Scientist: The target is a STAS domain-containing protein from Pseudomonadota: MVYGFLNAFWRHSRQFRTPPGVRSSMATPPIQSVALPRIVDLDALDALREALLDALHAGPVEISAAAVERMSTNGLFMLLSAAETARRAGSELSIVKTSDAVRAAIARLGLAEAFAPLSRDR

The starting design is an 86-residue minibinder: MDEIEIRFFFNLIIIVLKKAYGEGASEKEIRRQVKAYAREIKKYIKEGKISKSDYKKFKKEIKEDGDFTEEQKKEIIEIFDSVVNE

Folding the sequences together gives this model.
């Protein structure tokens, strides 16, 4: 093994910026669908975080909250963090469906203005 | 942690702190939360998951945030530095 190989290895690892599924395509990255579970409580937060991070890495994110019957404060905070993360990465995150429970939680916590730009109005 | 994971982590901290200040949480509760987040940041720096440069950029974002008062910015940063640099 030559010393140039080790240097190239560091450069190659640092230069890994292209998503594996998109090489020289002019097509937009595939939209990542995330369906929120029925109960978004403390027990659901680790799985939600991982799902949001996986989606953020793969492309623009569309969230369906239609099934949600209970929404915790921390679940809402994770959605807001994911949205800001997408914005800063030059991507998008939207909430394409909601439920009465989600809308009530947003209103109760005074987060309507924060969530308004994320709603995809149909 | 890559840039997306680091950003998600820091954004979540900012969002939670803004809510706690906005709800009028006690100074004791605020300091307890800020210390807890500082310990997580310190842990990730020690593990090499977050760089000191990432931490410096995060402090700058807090200093430039329009939704924290200058007193709140000072409090957050002093506690962060106290714990992270301990």
């Amino acid at each position: 093994m030559v010393y140039g190989f080790l240097n190239a290895f560091w450069r190659h690892s640092r230069q890994f910026r292209t998503p594996p599924g998109v090489r020289s395509s002019m097509a937009t990255p595939p939209i990542q669908s995330v369906a929120l579970p029925r109960i978004v409580d403390l027990d659901a937060l680790d799985a939600l975080r991982e799902a949001l991070l996986d989606a953020l890495h793969a492309g623009p994110v569309e969230i369906s909250a239609a099934a949600v019957e209970r929404m915790s404060t921390n679940g809402l905070f994770m959605l807001l963090s994911a949205a800001e993360t997408a914005r800063r990465a030059g991507s998008e995150l939207s909430i394409v469906k909601t439920s009465d429970a989600v809308r009530a939680a947003i209103a109760r916590l005074g987060l309507a203005e924060a969530f308004a730009p994320l709603s995809r109005d149909r | 942690m890559d840039e997306i994971e680091i950003r998600f982590f820091f954004n979540l901290i900012i969002i939670v702190l803004k809510k706690a200040y906005g709800e009028g949480a006690s100074e004791k509760e605020i300091r307890r939360q800020v210390k807890a987040y500082a310990r997580e940041i310190k842990k990730y720096i020690k593990e090499g998951k977050i760089s000191k440069s990432d931490y410096k950029k995060f402090k700058k974002e807090i200093k430039e945030d329009g939704d924290f008062t200058e007193e709140q910015k000072k409090e957050i940063i002093e506690i962060f530095d106290s714990v992270v640099n301990e």

Where does it sit?

Colleague: Every structure and binding verdict here comes from computation, not from experiment. The binder's first helix lies against a helical surface of the target. Binder I4 and F8 cover a patch that includes target L53, L56 and M78, while binder L12, I15 and V16 gather around target F77. Binder D2 and N11 hydrogen-bond to target H57 and T85 respectively, and E61, on the binder's third helix, forms a salt bridge with target R88.

Scientist: What do F8L and L12Y do in the first helix?

Colleague: Predicted affinity rises, and this design becomes the current lead. Binder L8 keeps the phenylalanine's contacts with target L53, M78, S81 and A82. In a shifted pose, binder Y12 still meets target F77, adds M78 and hydrogen-bonds to N74. A ring tipped with a hydroxyl plausibly suits this greasy patch with a polar rim, though either mutation could contribute.

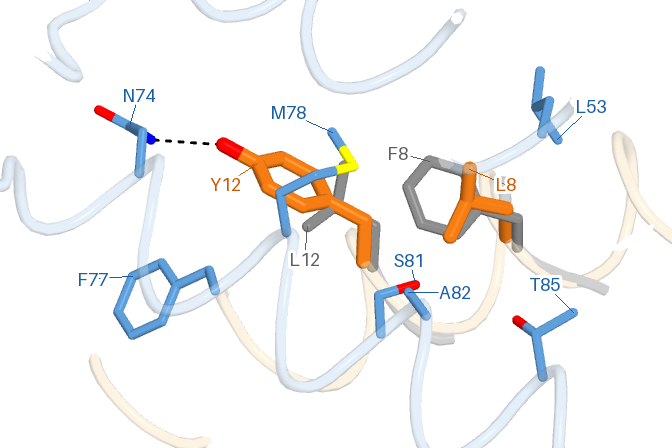
F8L and L12Y near target L53, N74, F77 and M78, with old side chains gray, new ones orange and target residues blue. The close-ups each come from a single predicted structure, whose polar contacts are dashed; some don't hold up in repeat predictions, and the text doesn't count them.

Scientist: How about adding K19H, Q33N and K49L?

Colleague: The trio is computed to be favorable and joins the current lead. Binder H19, like the lysine, touches target F77 and hydrogen-bonds to the L109 backbone. The other two positions, previously without steady contacts, now reach the target's N-terminal loop: binder N33 meets target L6 and bonds to the N7 backbone, and binder L49 rests on target H12. The pose shifts, bringing binder L8, F9 and Y12 against target W10. That broader interface may explain the gain.

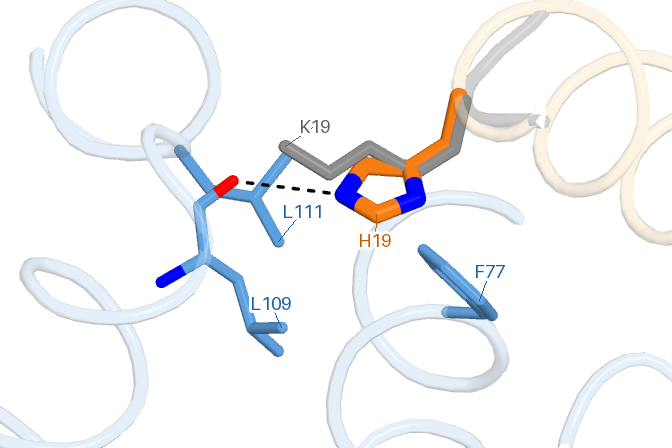
K19H beside target F77, L109 and L111, with the old binder superimposed on the new pose.

Scientist: What happens with E47T and E61L?

Colleague: Predicted affinity is about level, so the current lead stays. Binder position 47 has no lasting target contact either way. Binder L61 gives up the salt bridge and only grazes target R88, which suggests that this charge pair is dispensable.

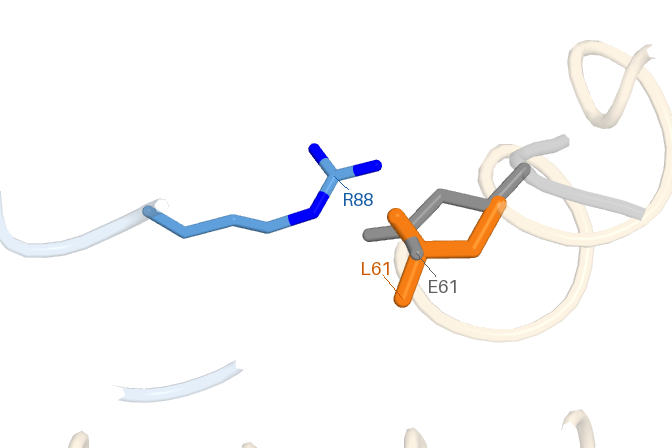
E61L beside target R88.

Scientist: And Y12W with A25M?

Colleague: Predicted affinity falls. Binder W12 retains target W10 and F77 and adds F5, but loses M78 and the N74 hydrogen bond. Binder loop residue 25 trades a glancing contact with target L6 for packing against Y3. The larger ring may be a poor substitute for tyrosine and its hydroxyl, although the two mutations aren't separated.

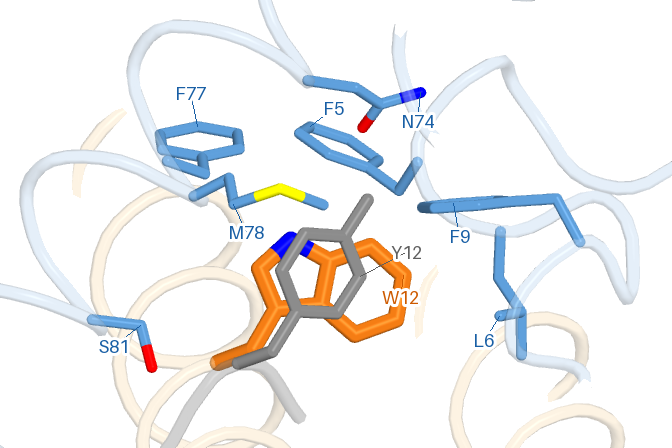
Y12W among target F5, N74, F77 and M78.

Scientist: What about Y12I, V16L and K43M?

Colleague: They are computed to be strongly unfavorable. Binder I12 keeps target M78 and finds F5 and F9, but loses W10, F77 and N74. Binder L16 adds target V2 and F5 as the pose moves, while binder position 43 remains without a steady partner. The new nonpolar contacts apparently don't replace what tyrosine provides.

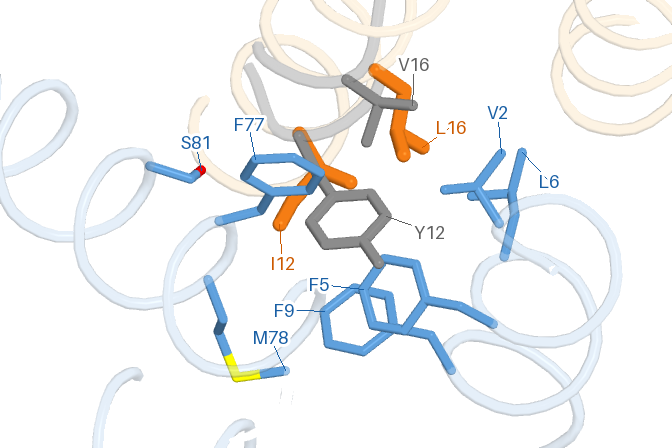
Y12I and V16L near target V2, F5, F9, F77 and M78.

Scientist: How do L8E and E61I fare?

Colleague: Predicted affinity falls sharply. Binder E8 hydrogen-bonds to target S81, T85 and the A82 backbone, but loses leucine's packing against M78, and the pose shifts. Binder I61 loses target R88. Since losing that salt bridge is tolerated in the E61L design, the likelier cost is burying a charge beside target W10 and L53.

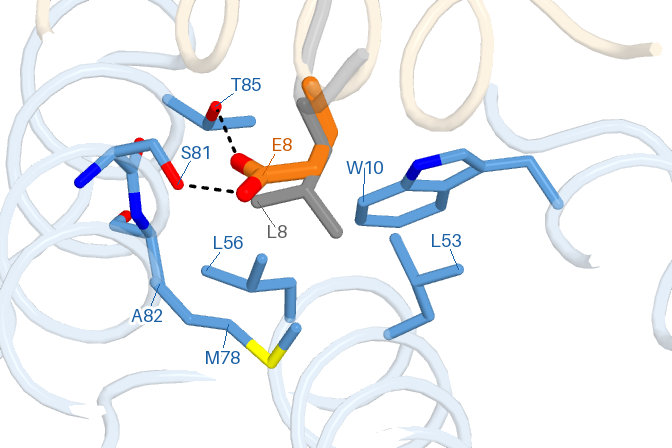
L8E among target W10, L53, M78, S81 and T85.

Scientist: Suppose the mutations are E5N and E23P?

Colleague: That pair is computed to be highly unfavorable, and no reliable bound arrangement emerges. In the current lead, binder E5 lies against target L53 and binder E23 just brushes target L109. Both belong to the first helix, which asparagine and especially proline could destabilize, but there are no new contacts to interpret.

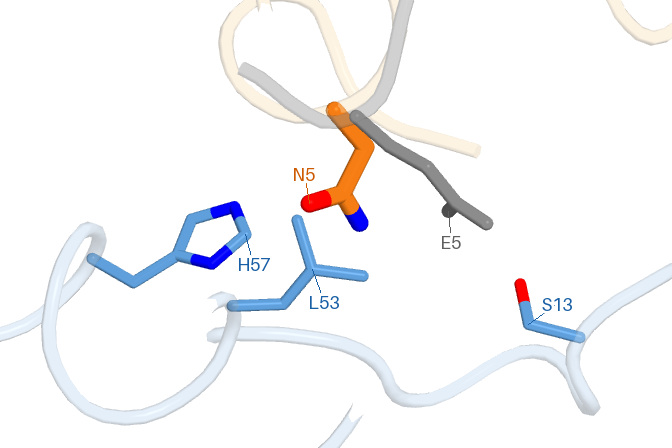
E5N near target S13, L53 and H57, with the variant overlaid on the earlier design's pose.

Scientist: What comes of L8R and N33H?

Colleague: A steep fall in predicted affinity, with the binder's placement left uncertain. Arginine would put a long, charged side chain where binder L8 nestles among target W10, L53 and M78. Histidine might also disturb binder N33's bond to the target N7 backbone.

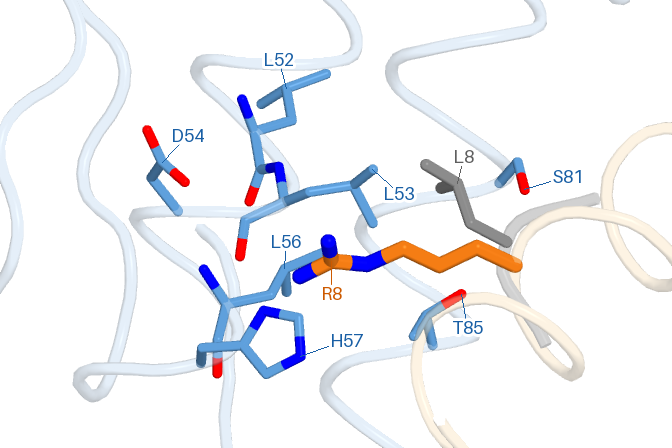
L8R near target L53, L56, S81 and T85, superimposed on the earlier design's pose.

Scientist: And E5L, Y12M and L49I together?

Colleague: Predicted affinity falls a long way. Binder L5 adds target W10 to its L53 contact in a shifted pose. Binder M12 still reaches target F77 and M78, but touches N74 without the hydrogen bond, and binder I49 loses target H12. Either loss could matter.

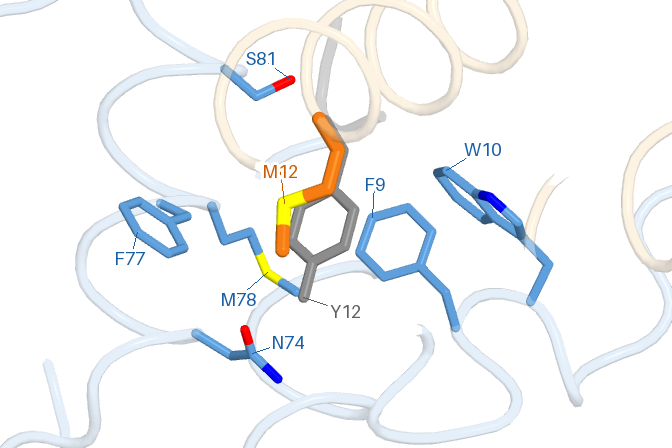
Y12M among target F9, W10, N74, F77 and M78.

Scientist: What do Y12K and I15N do?

Colleague: They are computed to be very unfavorable, leaving no trustworthy pose. In the current lead, binder Y12 covers target F77 and M78, and binder I15 covers target F77, L80 and S81. A charge and a small amide are probably poor partners for that largely nonpolar surface.

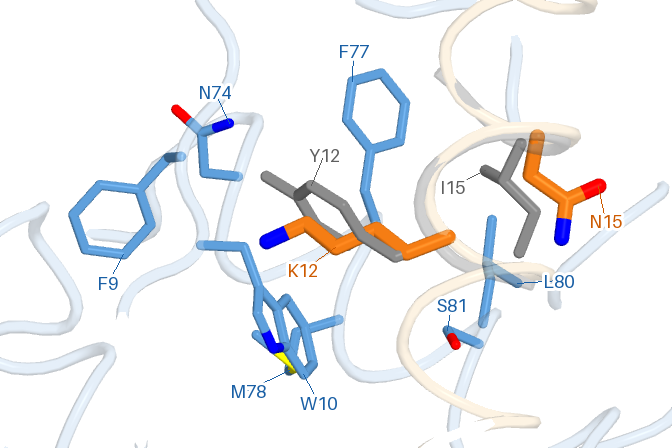
Y12K and I15N near target N74, F77, M78 and L80, overlaid on the earlier design's pose.

Scientist: How about F9Y with E61Q?

Colleague: Predicted affinity rises, and both mutations pass into the current lead. Binder Y9 lies against target W10 just as phenylalanine does. Binder Q61 replaces the salt bridge with packing against target R88, and binder R7 no longer sits close to that like charge. Reduced repulsion may help, but the contacts don't establish which mutation matters.

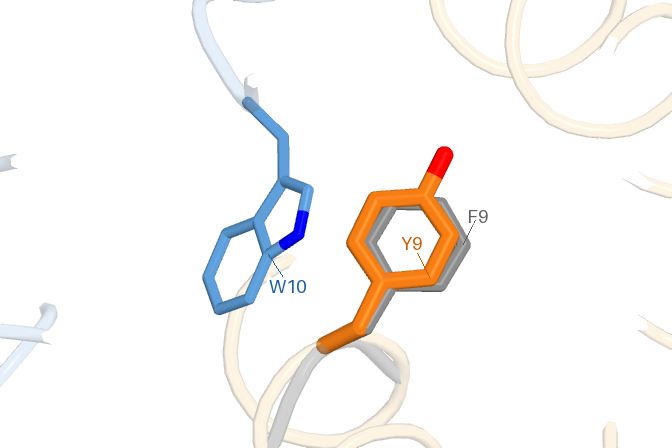
F9Y beside target W10.

Scientist: From there, what about E5I and E40Q?

Colleague: The combination is computed to be unfavorable. Binder I5 keeps target L53 and adds target F9, W10 and F16. However, binder E40, on the second helix, packs against target W10 and bonds to its backbone, whereas Q40 turns to target F5 and L6. The pose shifts, and binder L8 and Y12 also lose W10. Rearranging the target loop may cost more than the added packing returns.

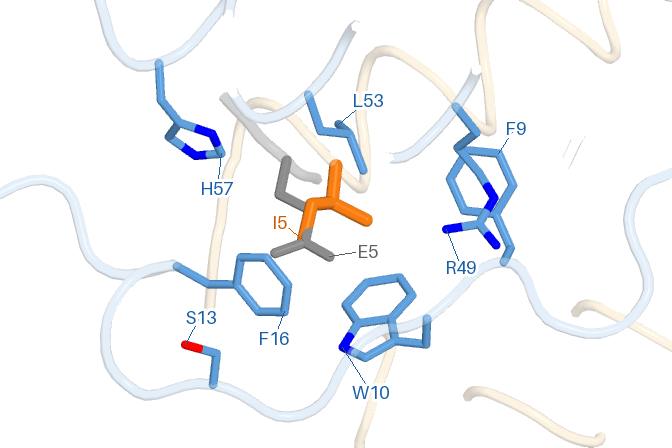
E5I among target F9, W10, F16 and L53.

Scientist: And D2Y with E40N?

Colleague: Here predicted affinity falls. Binder Y2 meets target F16, abandoning aspartate's hydrogen bond to target H57. Binder N40 touches target N7 instead of holding W10. Two hydrogen bonds thus give way to simple packing, a plausible reason for the decline.

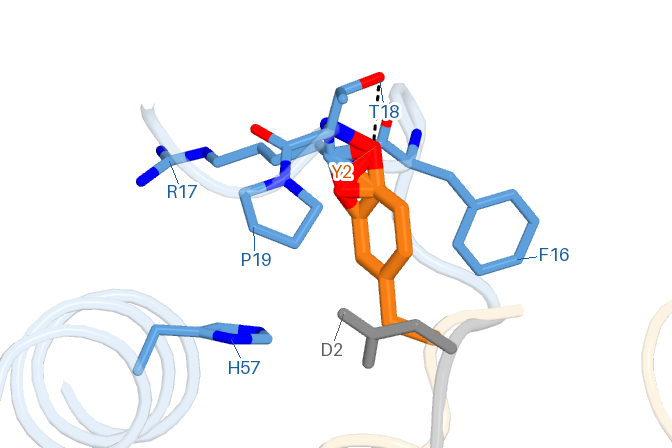
D2Y near target F16, R17 and H57.

Scientist: What is the effect of E40L and L49Y?

Colleague: It is computed to be unfavorable. Binder Y49 keeps target H12 and adds R14, but binder L40 leaves target W10 for N7. Leucine's side chain cannot hydrogen-bond to the loop backbone, which may outweigh the tyrosine's extra reach.

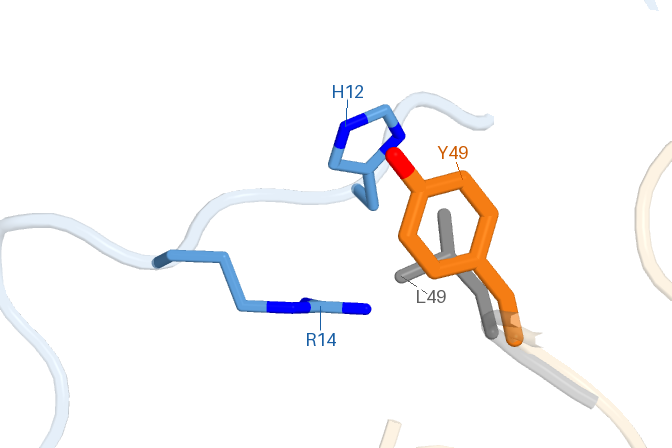
L49Y beside target H12 and R14.

Scientist: How does a design with N11P, Y37V and E40Y fare?

Colleague: Its predicted affinity falls heavily, and its pose is unresolved. In the current lead, binder N11 hydrogen-bonds to target T85, binder Y37 touches target A8, and binder E40 holds target W10. All three interactions are at risk, and proline could also distort the main binding helix.

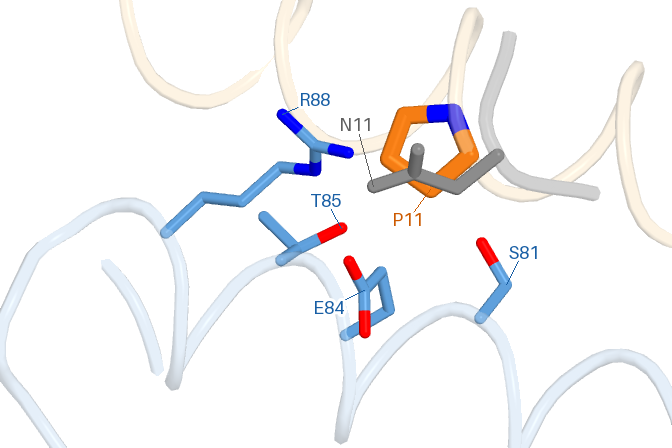
N11P near target S81, E84, T85 and R88, placed on the earlier design's pose.

Scientist: What about L8P and E29D?

Colleague: These are computed to be strongly unfavorable, with no dependable model of the complex. Binder E29 has no steady target contact, so suspicion falls on binder position 8. Proline there would remove much of leucine's packing and could bend the helix where its backbone bonds to target S81.

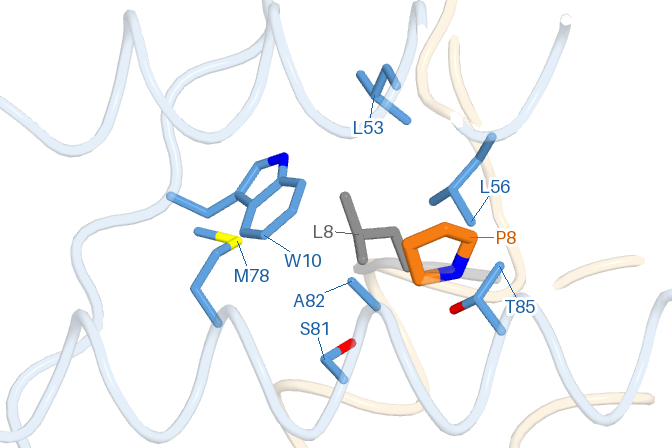
L8P near target W10, L53, M78 and S81, superimposed on the earlier design's pose.

Scientist: And Y12I paired with E40V?

Colleague: Predicted affinity falls. With the pose shifted, binder I12 keeps target M78 and S81 and picks up F5 and L6, but loses target F9, W10, F77 and the N74 bond. Binder V40 exchanges target W10 for N7. Both losses echo other designs that change these positions, so both may contribute.

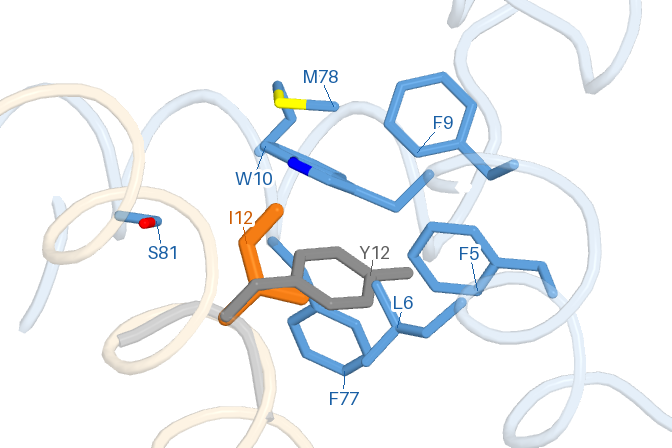
Y12I among target F5, L6, F77, M78 and S81.

Scientist: Which design is best overall?

Colleague: The one carrying F8L, F9Y, L12Y, K19H, Q33N, K49L and E61Q. Its predicted affinity is far above the starting design's, and its interface is modelled with confidence. Its sequence is: MDEIEIRLYFNYIIIVLKHAYGEGASEKEIRRNVKAYAREIKKYIKEGLISKSDYKKFKKQIKEDGDFTEEQKKEIIEIFDSVVNE

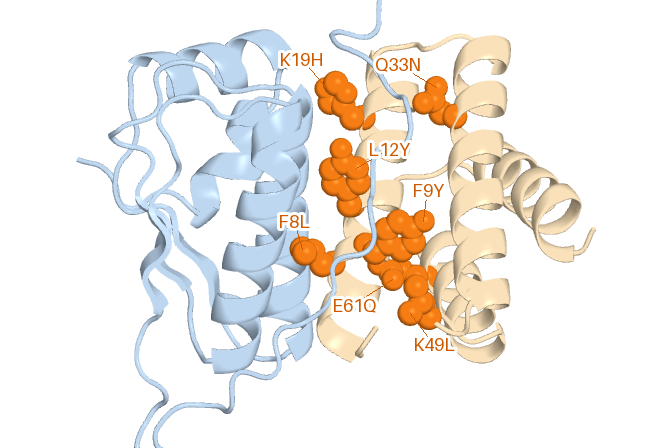
The final complex, with the target pale blue, the binder pale orange and side chains that differ from the start as orange spheres.

Scientist: So what does this target want from a binder?

Colleague: The predictions favor an intact first helix with a nonpolar face: binder L8 against target W10, L53 and M78, and binder I15 and V16 against target F77. At binder position 12 they favor tyrosine, the only residue tried there that is modelled to hydrogen-bond to target N74. Around that core, binder D2, N11 and H19 bond to target H57, T85 and the L109 backbone respectively.

They also favor holding the target's N-terminal loop, with binder N33, E40 and Y44 bonding to its backbone, binder Y9 against target W10 and binder L49 against target H12. A neutral glutamine serves at binder position 61.

Because the mutations come in groups, these individual preferences are inferences. With that caution, the predictions argue against charge at binder positions 8 and 12, proline in the first helix, replacing binder E5 or E40, and giving up hydrogen bonds for extra nonpolar contact.